Mutating a minibinder against the phycoerythrin type III alpha subunit

The starting design is a 79-residue minibinder that lays its first and third helices against a mostly helical face of its target, the phycoerythrin type III alpha subunit. Every structure here, and every gain, loss or tie, is computed rather than measured.

Target sequence: MKSAVTTVITSADASGRFPTISDLESVKGSFDRAPARLEAAEKLAVYIDKFTADALDEVYGKGGYEQANKDKCARDIHHYLRLINYCLVTGGTGPLDEWGIAGMREVIRAQLLPTAAYIEAFIFIRDSIDVPGQMGQQAATEFKALLDYLINALA

Starting design: MSYFEMQKIHSKASEIVQLIYELAVKASNSDNKEEYKKKIKEQYKIVVDLLEENFKDYPEFVKSSKEDLKKLLDYFLKH

Modelled complex:
Amino acid sequence: MKSAVTTVITSADASGRFPTISDLESVKGSFDRAPARLEAAEKLAVYIDKFTADALDEVYGKGGYEQANKDKCARDIHHYLRLINYCLVTGGTGPLDEWGIAGMREVIRAQLLPTAAYIEAFIFIRDSIDVPGQMGQQAATEFKALLDYLINALA
Amino acid sequence: MSYFEMQKIHSKASEIVQLIYELAVKASNSDNKEEYKKKIKEQYKIVVDLLEENFKDYPEFVKSSKEDLKKLLDYFLKH
């Protein structure tokens, strides 16, 4: 699991120097944003099924993707949203890095799955669902940052 | 607990982390390192107790925060 604290300590050990006040500010920033992350995690848990269903209905409803893959894509999207939930709770991107990104690329390659459908689904959740209305602006910012991270890693 | 109440508690936790850092700097510059390290351990317990008392509904957050704070504590006590 990768956090602000782990990042600061790893960097300090690598350079052989004591952490600075600037390094400390990132740790304090992580604490300061925890209320927004916890709100986002709580609301995401409430809406995860609806977000997943709405995204898959949009992506697979417009044509261009095999309907037989919709249920598998939905289960995968749901799993990635659960990983985002864990990132929100703990801070950092560790769960996505360790579980989501590396494993997903190998499965997609081996199964010839349409990565574009996954990316479109996450973009729909980020941009087309009224996330600020569902969880508040600060919580939405934290959730969308993790969606951005995942989208960029898959692209 | 309200969003604003959570902000107050996290602000207090952030202040304690700042104090731990300041004590660690003093320890690195002092012949009396053990006195400052004792104070660091005391502040660590205070911030852990604060999180445990106020975030019982978020056990994964408390666990993750304690693990991170322990890593920071161990790093400062080593140096």

The binder's first helix runs from target Pro35, past Phe31 and Lys28, to a target loop carrying Phe18 and Pro19. Its third helix meets target Val5 and Ile9, while binder Phe55, Tyr58 and Phe61 gather around target Leu38. Each mutant is made from, and compared with, the best design so far, called the reference.

1. Q: Binder Asp68, in the third helix, hydrogen-bonds to target Ser3 and rests against Val5. Would D68L strengthen the predicted grip on the target? A: No, it weakens the modelled grip, and Asp68 stays. The mutant cannot be placed reliably on the target. Leucine cannot make the bond to Ser3, which may be the cost.

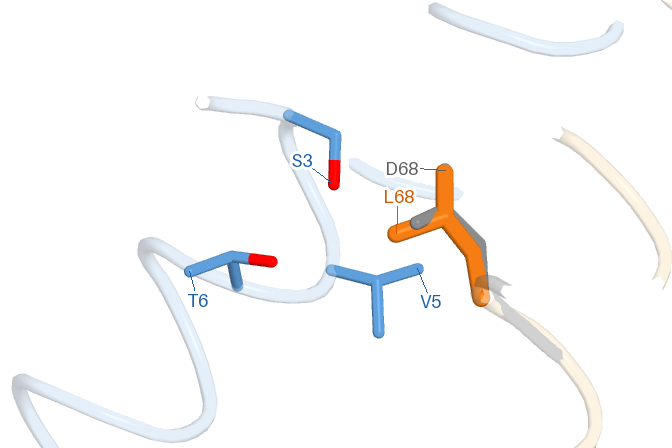
D68L laid onto the earlier pose near target Ser3, Val5 and Thr6, with the old side chain gray, the new one orange and target residues blue. Only one of the repeated predictions is pictured each time, with dashes for its possible hydrogen bonds; the text follows the consensus of the predictions, so the two can differ.

2. Q: Binder Phe76, late in the third helix, leans on target Phe18. Will the target be bound less tightly after F76W? A: No, about equally tightly by prediction, so the reference is unchanged. Tryptophan only grazes target Phe18 and Pro19, and binder Tyr21 loses touch with Phe18. The larger ring seems to add nothing useful.

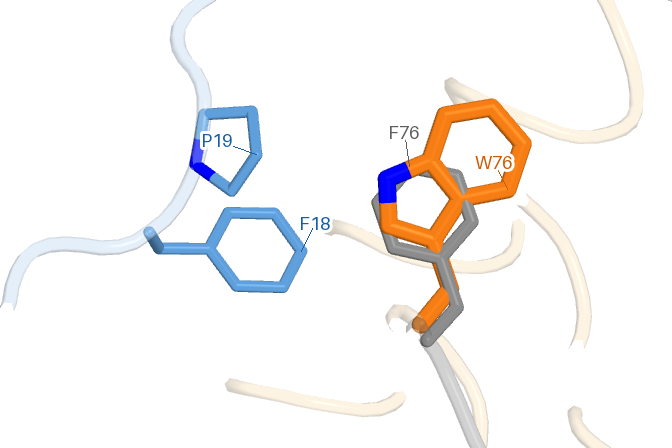
F76W beside target Phe18 and Pro19.

3. Q: F76V replaces the same binder ring, still against target Phe18, with a small branched side chain. Could you say whether the binder attaches better than before? A: Yes, it is predicted to attach better, and this mutant becomes the reference. Val76 keeps the Phe18 contact. Binder His10 gains a hydrogen bond to the target Phe31 backbone, binder Ser14 replaces Gln18 in bonding to target Lys28, and binder Tyr21 loses its bond to target Pro19. Less bulk may let the helices settle differently.

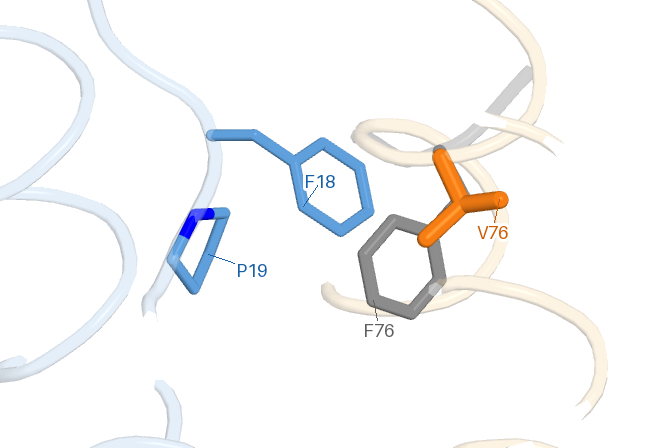
F76V beside target Phe18 and Pro19.

4. Q: Binder Ser14, in the first helix, hydrogen-bonds to target Lys28 and Asp32. Does the S14N mutant bind more tightly or more loosely than the reference? A: Far more loosely, the prediction says, so Ser14 remains. No dependable bound arrangement emerges. Asparagine is also polar, but may be too long for the spacing that serine fits.

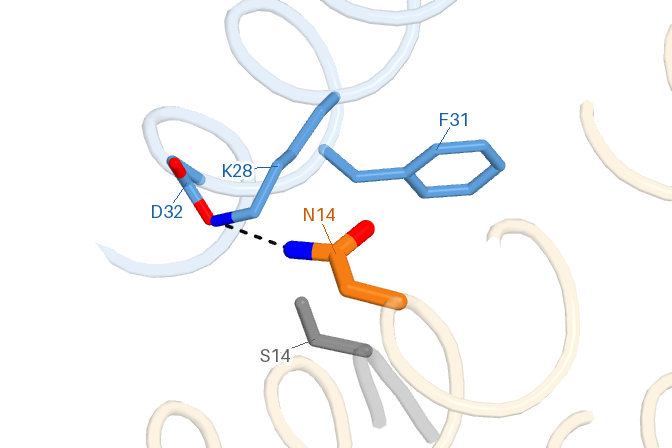
S14N with target Lys28, Phe31 and Asp32.

5. Q: Binder Gln18, a turn further along, lies against target Lys28. Does Q18K reduce binding to the target? A: Yes, it greatly reduces predicted binding and is dropped. Where the mutant sits is uncertain, but a new positive charge beside Lys28 would plausibly be repelled.

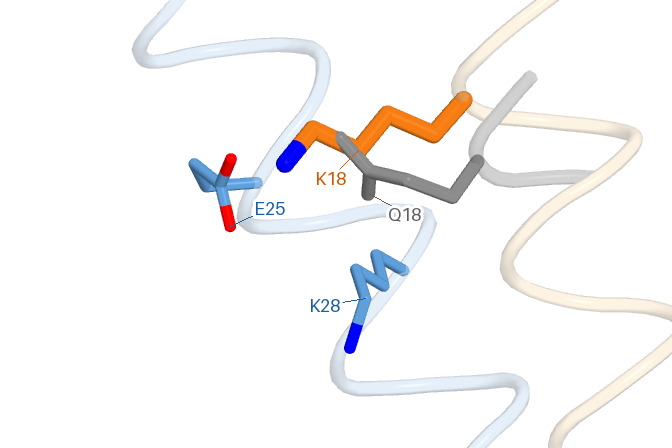
Q18K with target Glu25 and Lys28.

6. Q: Binder His10, in the first helix, touches target Phe31, Asp32, Ala34 and Pro35, and hydrogen-bonds to the Phe31 backbone. Would H10S strengthen the binder's grip? A: Yes, it strengthens computed binding and joins the reference. Ser10 touches only Pro35, and binder Val76 leaves target Phe18. However, binder Val17 now reaches target Val27 and Lys28, and binder Tyr21 reaches target Thr20. A small residue here probably lets the rest of the helix draw closer.

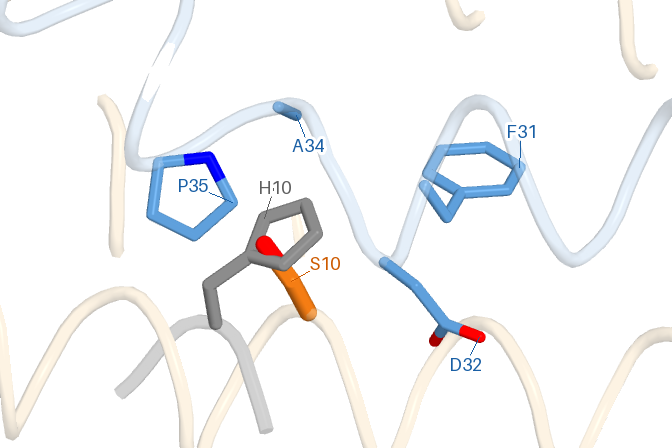
H10S among target Phe31, Asp32, Ala34 and Pro35.

7. Q: Binder Ser14 now hydrogen-bonds to target Asp32 alone. Will the target be bound less tightly after S14D? A: Yes, far less tightly in the model, and serine is kept. Asp14 touches target Lys28 and Phe31 and bonds to the Asp32 backbone, but its negative charge sits close to that of Asp32. Binder Val17 also loses target Val27 and Lys28. Repulsion is a likely cause, perhaps alongside the extra length that aspartate shares with asparagine.

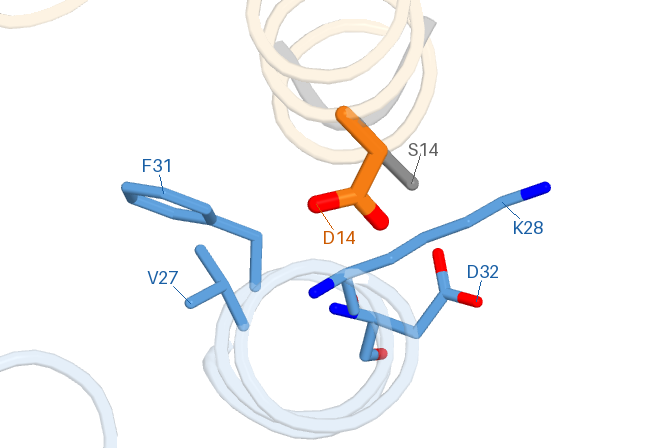
S14D with target Val27, Lys28, Phe31 and Asp32.

8. Q: Binder Phe61, early in the third helix, covers target Ala34 and Leu38. Could you say whether the binder attaches better after F61Y? A: Yes, it is expected to attach better, and Tyr61 is carried forward. The ring keeps both partners, and its hydroxyl shows no bond to the target. Binder Tyr3 gains target Glu39, while binder Ser65 loses target Phe31. These contacts do not clearly explain the gain.

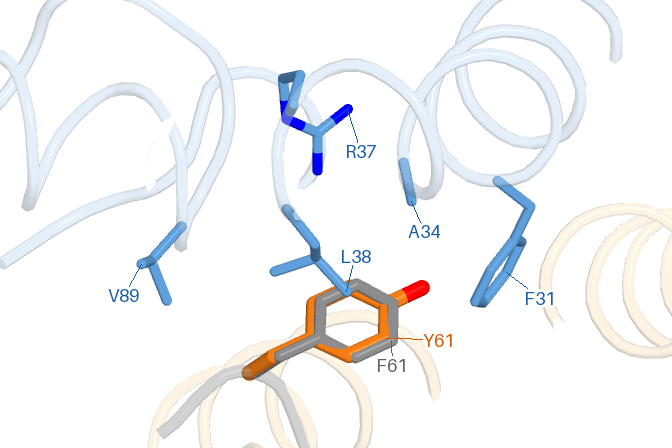
F61Y with target Phe31, Ala34, Arg37, Leu38 and Val89.

9. Q: Binder Tyr3, at the start of the first helix, contacts target Pro35, Ala36 and Glu39 and hydrogen-bonds to Gln138. Does the Y3F mutant bind more tightly or more loosely than the reference? A: Neither; it is predicted to bind about as well, and Tyr3 stays. Phenylalanine rests against target Pro35, Ala36 and Gln138, suggesting that the ring matters more than the hydrogen bond.

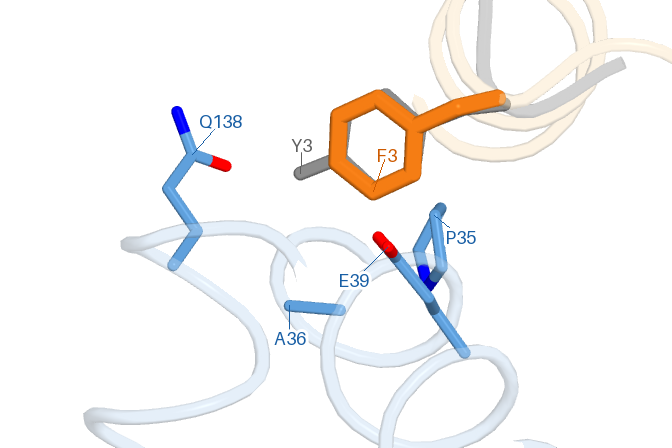
Y3F beside target Pro35, Ala36, Glu39 and Gln138.

10. Q: Binder Ser10 sits against target Pro35. Does S10L reduce binding? A: Yes, it reduces computed binding, so the reference stands. Leucine touches target Phe31 as well as Pro35, but binder Val17 loses Phe31 and binder Ser14 loses its bond to target Asp32. As with histidine, bulk here seems to buy local contact at the expense of neighbours along the helix.

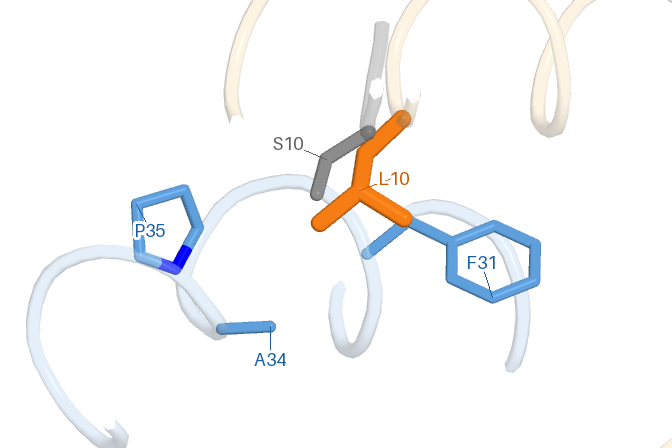
S10L with target Phe31, Ala34 and Pro35.

11. Q: Binder Phe55, in the loop before the third helix, presses on target Leu38. Would F55L strengthen the grip? A: No, it sharply weakens the predicted grip and is set aside. Leu55 has no lasting contact with the target, and binder Tyr3 and Gln18 lose their packing against target Ala36 and Lys28, respectively. Leucine is hydrophobic too, but apparently lacks the ring's reach.

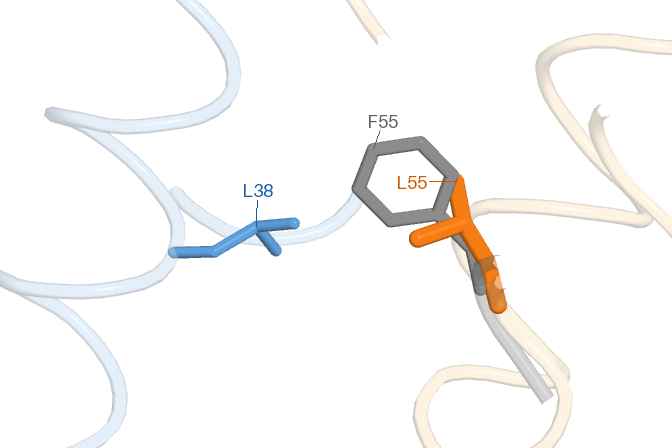
F55L near target Leu38.

12. Q: S10K puts a long, charged side chain where binder Ser10 meets target Pro35. Will the target be bound less tightly? A: Yes, far less tightly by prediction, and Ser10 is retained. The mutant finds no convincing position on the target. Lysine probably crowds this spot, as histidine and leucine seem to, and also brings charge to a largely nonpolar patch.

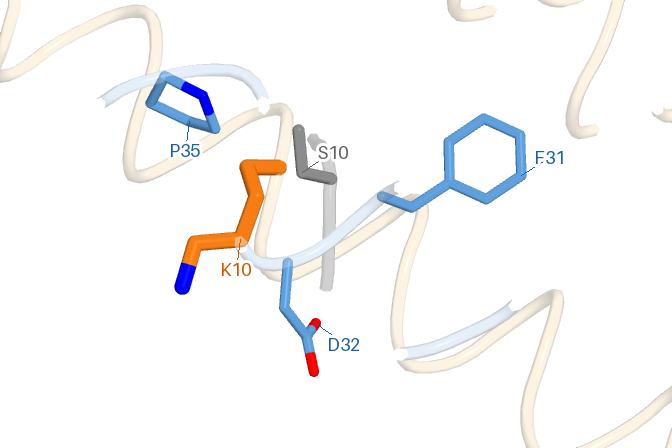
S10K with target Phe31, Asp32 and Pro35.

13. Q: Binder Tyr61 lies over target Ala34 and Leu38. Could you say whether the binder attaches better after Y61I? A: No, it is modelled to attach much less well, and tyrosine stays. The new contacts cannot be read with confidence. A short, branched side chain presumably cannot fill the space that either aromatic ring occupies.

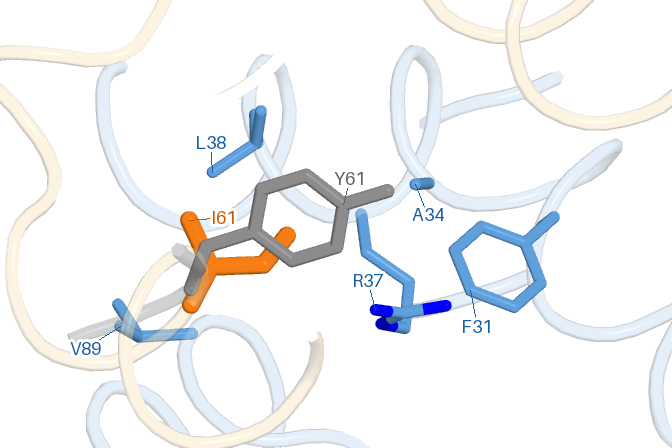
Y61I with target Phe31, Ala34, Arg37, Leu38 and Val89.

14. Q: Binder Tyr75, in the third helix, nestles among target Ile9, Ala12, Asp13, Arg17 and Pro19 and hydrogen-bonds to the Arg17 backbone. Does the Y75E mutant bind more tightly or more loosely than the reference? A: Much more loosely in the prediction, so it is discarded. Glu75 keeps no stable hold on the target, and the binder shifts position. Losing the ring likely removes an anchor, and a negative charge may be unwelcome near target Asp13.

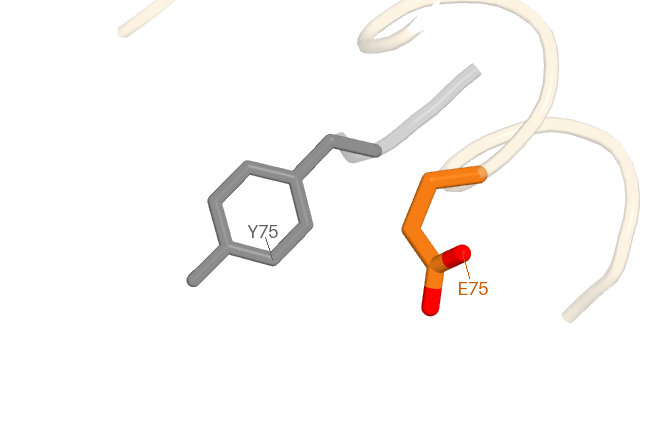
Y75E, with the earlier binder laid onto the new pose and no target residue close enough to be drawn.

15. Q: Y61P replaces the binder ring that covers target Ala34 and Leu38 with proline. Does it reduce binding? A: Yes, expected binding falls steeply, and the reference is unchanged. No trustworthy placement is found. Proline removes the aromatic surface and, lacking a backbone amide hydrogen, may also disturb the third helix.

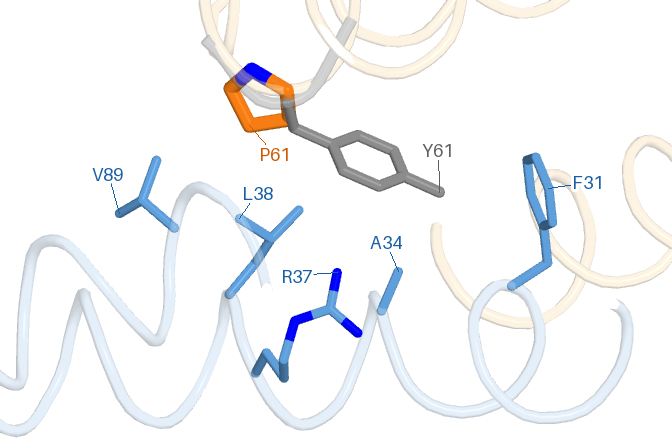
Y61P with target Phe31, Ala34, Arg37, Leu38 and Val89.

16. Q: Binder Leu72, in the third helix, only brushes target Ile9. Would L72I strengthen the grip? A: Yes, it strengthens predicted binding, giving a new reference. Ile72 fits against both target Val5 and Ile9, and binder Tyr21 regains its bond to the target Pro19 backbone, although some packing elsewhere is lost. Branching nearer the backbone seems to match this hydrophobic patch better.

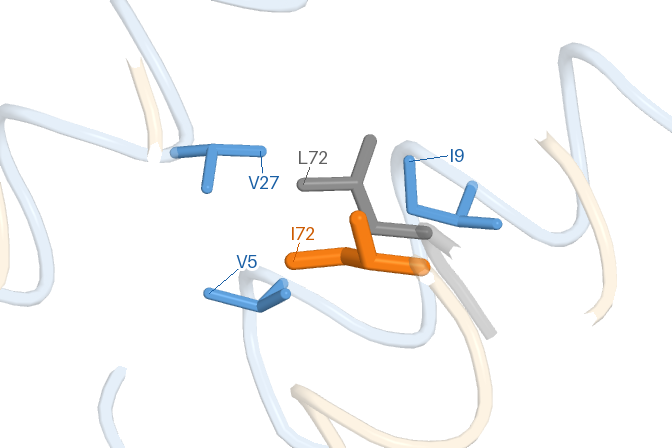
L72I with target Val5, Ile9 and Val27.

17. Q: Binder Leu69, midway along the third helix, meets target Phe31. Will the target be bound less tightly after L69P? A: Yes, far less tightly as computed, so leucine remains. The bound arrangement is left unresolved. Proline probably kinks the helix as well as giving up the hydrophobic contact.

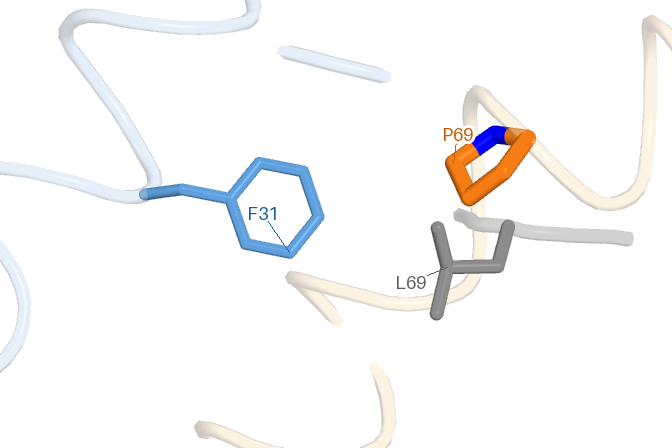
L69P laid onto the earlier pose, beside target Phe31.

18. Q: Binder Tyr21, in the first helix, touches target Phe18, Pro19, Thr20 and Leu24 and hydrogen-bonds to the Pro19 backbone. Could you say whether the binder attaches better after Y21F? A: No, it is predicted to attach about as before, and Tyr21 is kept. Phe21 contacts target Ile9, Phe18 and Leu24, so nonpolar packing may make up for the missing bond.

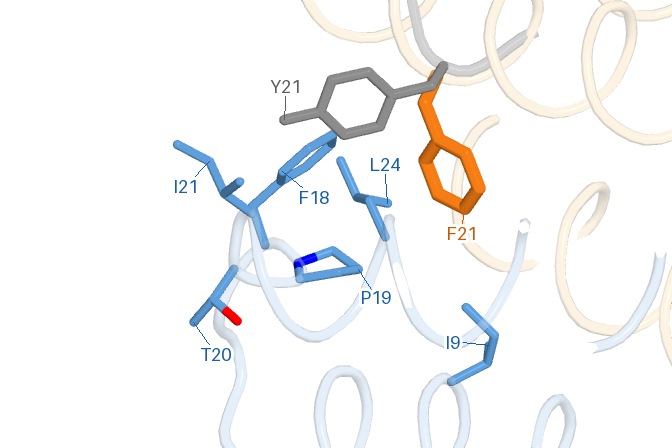
Y21F among target Ile9, Phe18, Pro19, Thr20, Ile21 and Leu24.

19. Q: Binder His79, at the chain's C-terminus, rests on target Phe18. Does the H79M mutant bind more tightly or more loosely than the reference? A: Far more loosely in the model, and histidine stays. Methionine still touches Phe18, so the contacts do not explain the loss, though a ring may suit that aromatic partner better than a flexible chain.

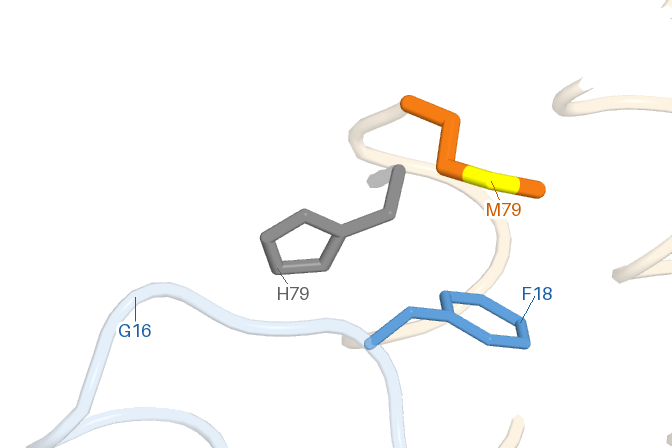
H79M beside target Gly16 and Phe18.

The best design carries H10S, F61Y, L72I and F76V. It is predicted to bind far better than the starting design, with a confidently modelled interface.

Final design: MSYFEMQKISSKASEIVQLIYELAVKASNSDNKEEYKKKIKEQYKIVVDLLEENFKDYPEYVKSSKEDLKKILDYVLKH

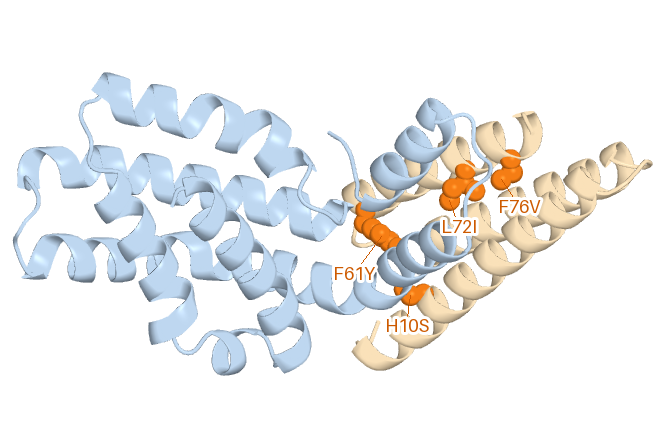
The whole final complex, with the target pale blue, the binder pale orange and the side chains that differ from the start as orange spheres.

The predictions favor a binder with rings at both ends of the interface. Target Leu38 is best served by binder Phe55 and Tyr61, and the target region around Phe18 and Pro19 by binder Tyr75 and His79. At binder positions 3 and 21, tyrosine and phenylalanine do about equally well. Along the binder's third helix, the preferred residues are a hydrogen-bonding Asp68 facing target Ser3, Leu69 on target Phe31, Ile72 on target Val5 and Ile9, and a compact Val76.

Where the first helix crosses the target from Lys28 to Pro35, the predictions favor small side chains, with serine at binder positions 10 and 14. They argue against adding bulk at those two positions, placing like charges beside target Lys28 or Asp32, putting proline in the binder's third helix, and removing the binder's rings at positions 55, 61, 75 or 79.